# Editing a minibinder against a Janthinobacterium HPt domain

The target is an HPt domain-containing protein from Janthinobacterium.

Target sequence: MTQSYLMIAPPVLLAATGDDRELFCSLSQTFLDTAPALLARLEQAAGAGALTAFVHACHTLRGTTMLLGGHELSALLAELERQARRGEPPGAAPLQQVARLFALTCEEVRLSIANFQDIQ

Starting binder: DSEIERKFLRLIARFIQVLKNIIKYYRERGIEFDEDDFKSMFEFLMLQLKKTMKKAAPGVDEEEFKKLYSDAYEWAKAQMAKIEEALKKQ

A model of the two together, with the target as the first chain:
């Protein structure tokens, strides 16, 4: 069965693990367990105008998103990080887009875990 | 003891290879990332390594595990520095 993914690239991560499905699922689950707190920190920093904390949260979330092959979300985070480093706070619309892309990413990660567990 | 250490070395090598493969994937596609992105990916993988080591060694006390993980982390960090240097010469 071929699964279409718009936000992540599961075959890339699976190949990176040497087709180790258990490791793939463990890494993917760790993202689901830890990344929501990173998003919450990002949103809190934006609301408080705390640009240094916002930059750190963007950077940390971007690195973990890149491991999943999440190009669109990681590119948006990079753009917001660059703006914040120049002293420009994120706007409401870009923050909403981060949240939308993050939610889609999590859904695709959940699907990828389910698909790889079924193949066992 | 030495069986546990061998298991940890294999796990560390697997995680280093995962990061190496992902970096290669991004470079082959022309997708830019900087040293801080590399460090972020590395730290996430080390978080998973720690969890995996803890599950693999349930009989190891907290202080011994802390030492084993610290050694593993420093070894992995040294390997990634070598890999990063090698990739710059491409």
């Amino acid at each position: 069965m071929t699964q279409s993914y718009l936000m992540i690239a599961p075959p890339v991560l699976l190949a990176a693990t040497g087709d180790d499905r258990e490791l793939f699922c463990s890494l993917s689950q760790t993202f689901l367990d830890t990344a929501p707190a990173l998003l919450a920190r990002l949103e809190q920093a934006a609301g408080a105008g705390a640009l240094t904390a916002f930059v750190h949260a963007c950077h940390t979330l971007r690195g973990t998103t890149m491991l999943l092959g999440g190009h669109e979300l990681s590119a948006l985070l990079a753009e917001l990080e660059r703006q914040a480093r120049r002293g420009e706070p994120p706007g409401a619309a870009p923050l909403q887009q981060v949240a939308r892309l993050f939610a889609l990413t999590c859904e695709e990660v959940r699907l990828s875990i389910a698909n790889f567990q079924d193949i066992q | 003891d030495s069986e546990i250490e061998r298991k940890f070395l294999r796990l560390i090598a697997r995680f280093i290879q995962v990061l190496k493969n992902i970096i290669k994937y991004y470079r082959e596609r022309g997708i830019e990332f900087d040293e801080d992105d590399f460090k972020s990916m590395f730290e996430f993988l080390m978080l998973q390594l720690k969890k995996t080591m803890k599950k693999a060694a349930p009989g190891v006390d907290e202080e011994e595990f802390k030492k084993l993980y610290s050694d593993a982390y420093e070894w992995a960090k040294a390997q990634m520095a070598k890999i990063e240097e090698a990739l710059k010469k491409q």

Every structure here, and every gain, loss or tie, is computed rather than measured.

## F15T

Is F15T an upgrade or a downgrade for binding?

Prediction: Neither; a sideways move. The binder's F15, in helix 1, rests against target L23, while the smaller threonine finds no lasting partner. That contact appears dispensable. The starting binder remains the parent sequence.

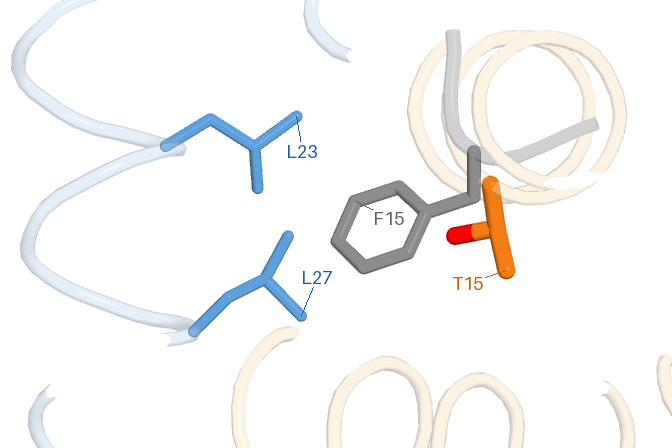
F15T beside target L23 and L27, with the old side chain gray, the new one orange and target residues blue. These views use one predicted model apiece and draw its polar contacts as dashes; the discussion ignores those that don't recur across predictions.

## Y26W/L45A

Could Y26W/L45A weaken the interaction?

Prediction: Yes, it likely weakens it. In helix 1, tryptophan keeps tyrosine's hydrogen bond to the target's M66 backbone and its packing against M66 and H71, adding G69 and G70. In helix 2, alanine gives up leucine's contacts with target L27 and L67. That lost packing is a plausible cause, though this mutant cannot separate the edits.

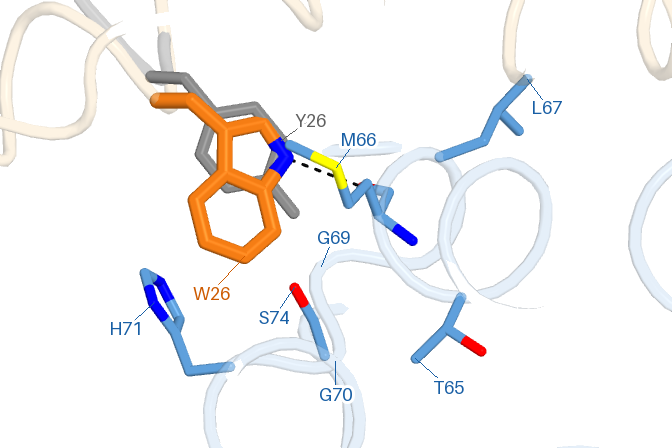
Y26W near target M66, G69, G70 and H71.

## F44R

Would F44R hurt how this binder sticks?

Prediction: Yes, it should hurt. The binder's F44, in helix 2, nestles among target T30, F31, T64 and L67. Arginine lies against T60, G63 and T64 instead. New hydrogen bonds form elsewhere, but apparently cannot make up for taking the ring out of a largely nonpolar site.

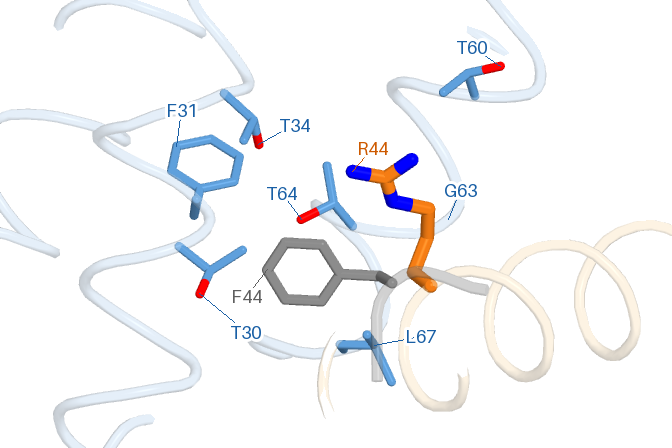
F44R amid target T30, F31, T60, G63, T64 and L67.

## D34E/M41E

Does D34E/M41E damage the interface?

Prediction: Yes, binding likely suffers badly. In the parent sequence, loop residue D34 only grazes target H59, while M41 in helix 2 sits against target G63, M66 and L67. The mutant cannot be placed reliably, so its contacts are unknown. Burying a charge at 41 is the likelier problem, but neither edit is tested alone.

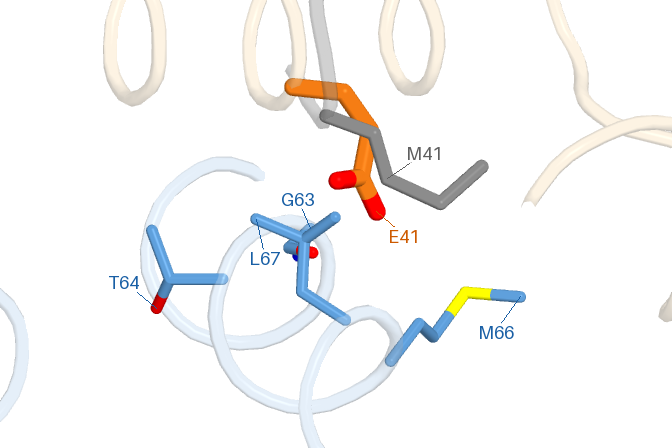
M41E with target G63, T64, M66 and L67.

## L47R

What is the binding outcome of L47R?

Prediction: Impaired binding. Leucine in helix 2 leans on target T30, whereas arginine merely brushes T64, and the binder's neighbouring Q48 loses target S26. A long, charged side chain seems poorly suited here.

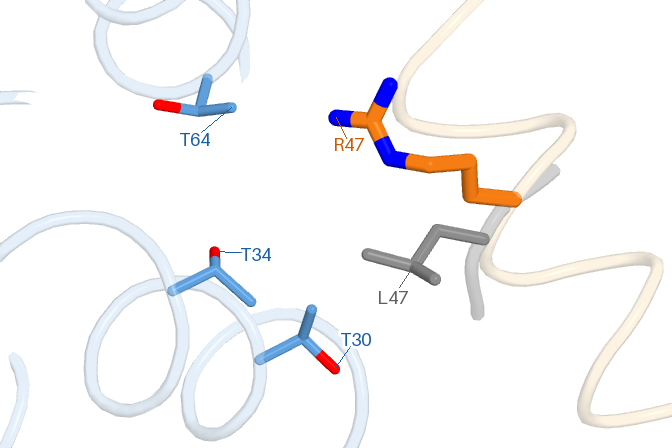
L47R near target T30, T34 and T64.

## Q48Y/K51E

What effect does Q48Y/K51E have on binding?

Prediction: Unfavourable; binding suffers. In helix 2, tyrosine spreads over target L23, S26, L27 and T30 but loses glutamine's hydrogen bond to T30. K51 lightly touches target T30 and D33, while glutamate holds no contact. The missing bond or repulsion from D33 could be responsible.

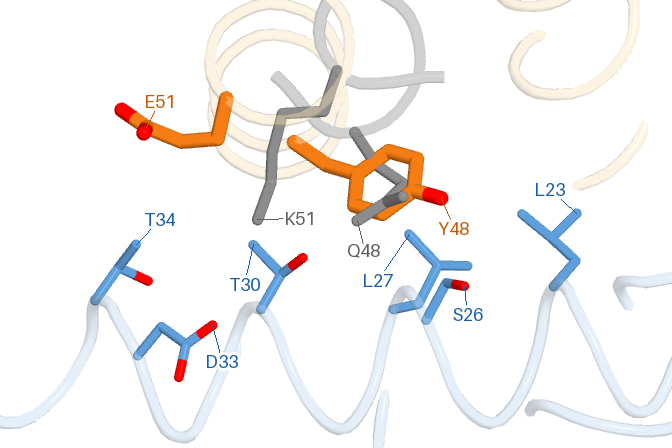
Q48Y/K51E facing target L23, S26, L27, T30 and D33.

## Y25Q

Is Y25Q an upgrade or a downgrade?

Prediction: Neither; it comes out about level. Glutamine in helix 1 keeps tyrosine's packing against target V12 and adds a hydrogen bond to that residue's backbone. The ring appears optional, and the new bond brings no clear gain, so the parent sequence keeps Y25.

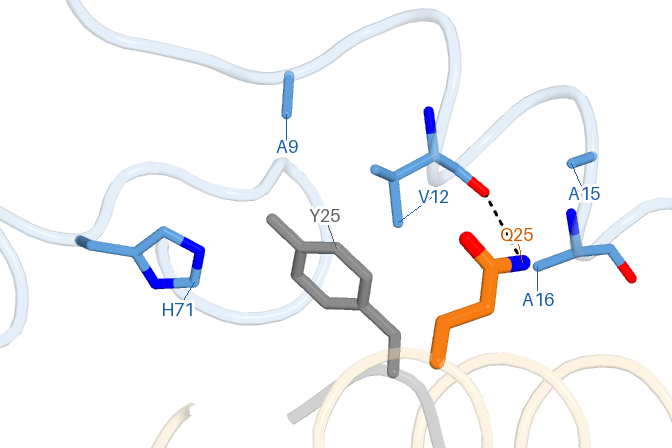
Y25Q beside target V12, A15 and A16.

## L47I

Could L47I weaken the interaction?

Prediction: Unlikely; it should stay similar. Isoleucine makes lighter contact with target T30 than leucine does. Unlike arginine, it preserves the position's size and nonpolar character, which may be enough. L47 stays.

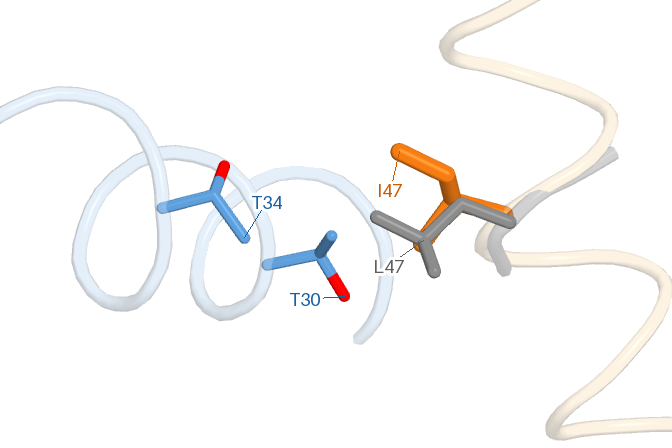
L47I next to target T30 and T34.

## K51I

Would K51I hurt how this binder sticks?

Prediction: No, likely no real effect. Lysine's glancing contacts with target T30 and D33 disappear, and isoleucine makes no steady ones. The positive charge seems to contribute little in this parent sequence, which remains unchanged.

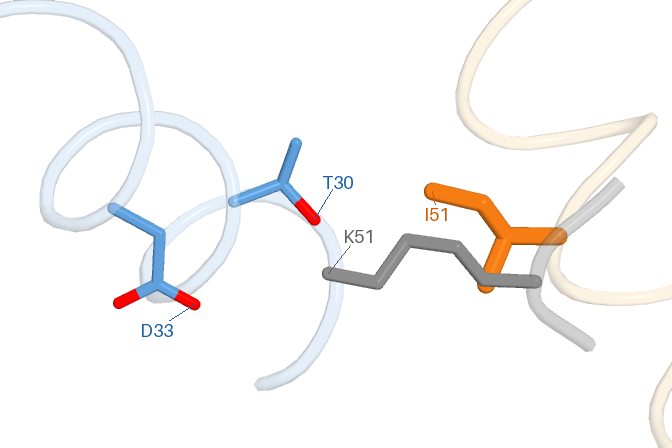
K51I near target T30 and D33.

## I22L

Does I22L damage the interface?

Prediction: No, it likely benefits binding. Both side chains reach from helix 1 to target A16 and L67, and the binder's M41 actually loses its contact with L67. The contacts do not explain the gain, though leucine may fit the space better and generally favours helices. I22L joins the parent sequence.

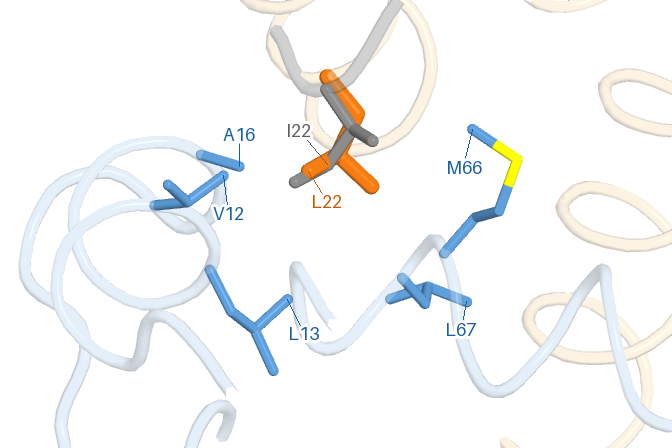
I22L beside target A16 and L67.

## F44Q

What is the binding outcome of F44Q?

Prediction: Impaired binding. Glutamine retains target T64 but lets go of T30, F31 and L67. The binder's L47 and K51 also lose their contacts with T30. Like arginine, this polar side chain seems a poor substitute for the ring.

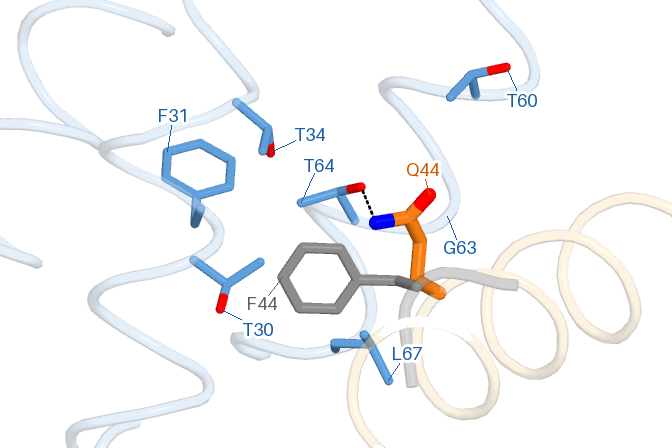
F44Q among target T30, F31, T64 and L67.

## F44P

What effect does F44P have on binding?

Prediction: Unfavourable; binding suffers. Proline touches target T64 and L67 but falls short of T30 and F31. It may also distort helix 2, where the binder's D36, S40 and L45 all lose contacts.

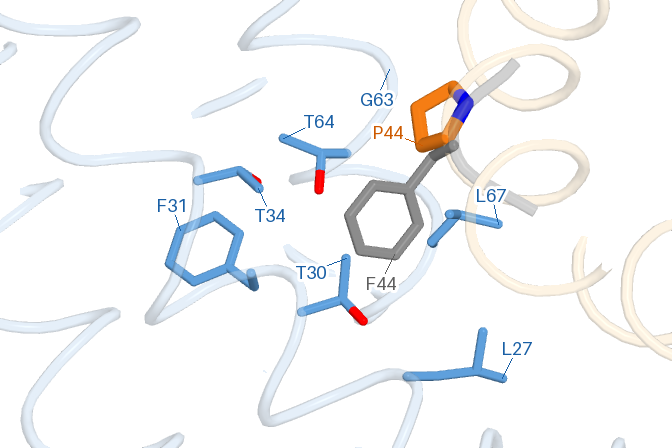
F44P with target T30, F31, T64 and L67.

## L45A

Is L45A by itself an upgrade or a downgrade?

Prediction: A large downgrade. Leucine bridges target L27 and L67, while alanine hardly reaches L67. The binder's M41, L47 and Q48 shed packing contacts too, suggesting that L45 helps seat the whole helix. This also supports suspecting L45A in the earlier double mutant.

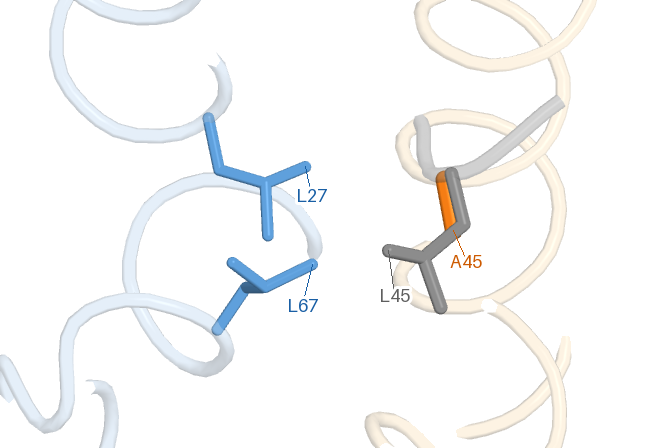
L45A beside target L27 and L67.

## D36E/W75E

Could D36E/W75E weaken the interaction?

Prediction: Unlikely; it should strengthen it. In helix 2 of the parent sequence, D36 packs against target H59, hydrogen-bonds to it through the backbone and forms a salt bridge with target R85. Glutamate keeps only the packing. Position 75, in helix 3, has no steady target contact before or after.

The binder's F44 gains target L27, perhaps reflecting a small shift in fit, but neither edit can be credited alone. Both enter the parent sequence.

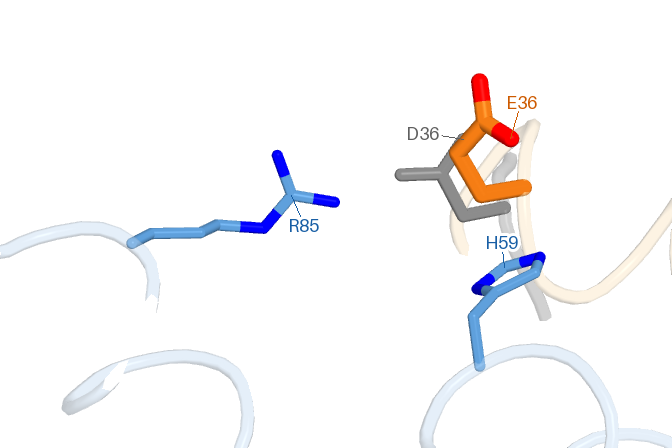
D36E near target H59 and R85.

## Y26L/M41I

Would Y26L/M41I hurt how this binder sticks?

Prediction: No, likely no real effect. Leucine loses tyrosine's hydrogen bond to the target's M66 backbone and its contact with H71, only skimming M66. Isoleucine keeps target G63 but drops M66 and L67. The contacts do not explain why such losses are tolerated, although both replacements are nonpolar. Neither is carried forward.

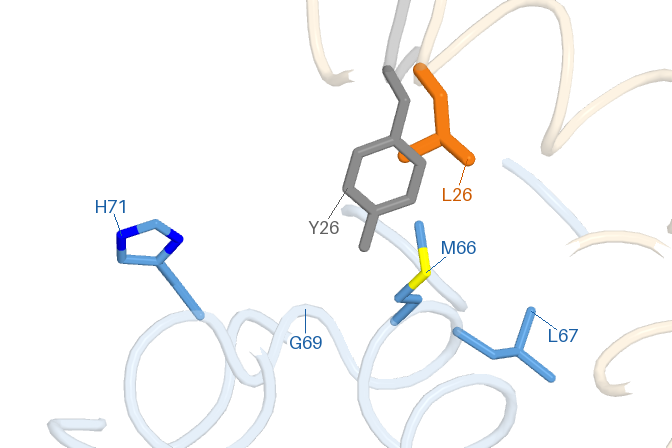
Y26L with target M66, L67, G69 and H71.

## F44L/K51Y

Does F44L/K51Y damage the interface?

Prediction: Yes, binding likely suffers badly. Leucine touches target G63, T64 and L67 but misses L27, T30 and F31. By now the parent sequence's K51 hydrogen-bonds to target T30 and forms a salt bridge with D33; tyrosine trades both for packing against T34. Losing the ring at 44 fits the earlier declines, but either edit could contribute.

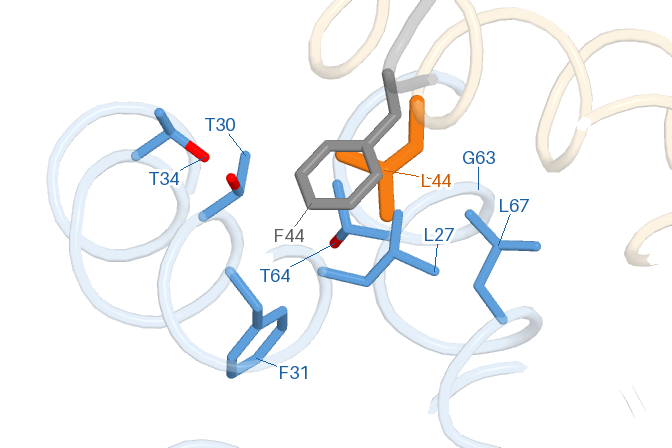
F44L among target L27, T30, F31, G63, T64 and L67.

## What this target wants

The best design carries I22L/D36E/W75E and is predicted to bind far better than the start, with a confidently modelled interface.

Final binder: DSEIERKFLRLIARFIQVLKNLIKYYRERGIEFDEEDFKSMFEFLMLQLKKTMKKAAPGVDEEEFKKLYSDAYEEAKAQMAKIEEALKKQ

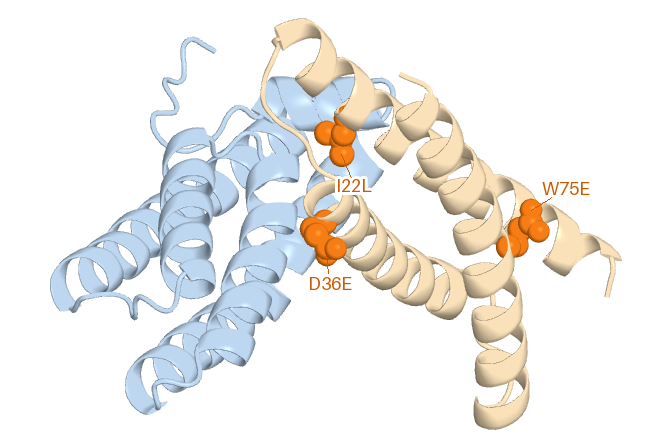
The final complex, with the target pale blue, the binder pale orange and the side chains changed from the start as orange spheres.

The predictions favour a nonpolar core facing target L27, F31 and L67. On the binder, that means phenylalanine at 44, where every replacement tried loses contact with target T30 and F31, and leucine's bulk at 45. Leucine is preferred to isoleucine at 22, against target A16 and L67. Position 47 accepts either, and 41 is probably best kept nonpolar.

Around that core, the final model pairs binder R14, D37 and K51 with target D20, R62 and D33, and Q48 hydrogen-bonds to target T30. None of these is shown to be essential by itself. Binder positions 15, 25 and 26 appear more forgiving, and the glutamates at 36 and 75 are supported only as a pair.

The predictions argue against polar residues or proline at 44, alanine at 45 and arginine at 47, and more tentatively against acidic residues at 41 or 51.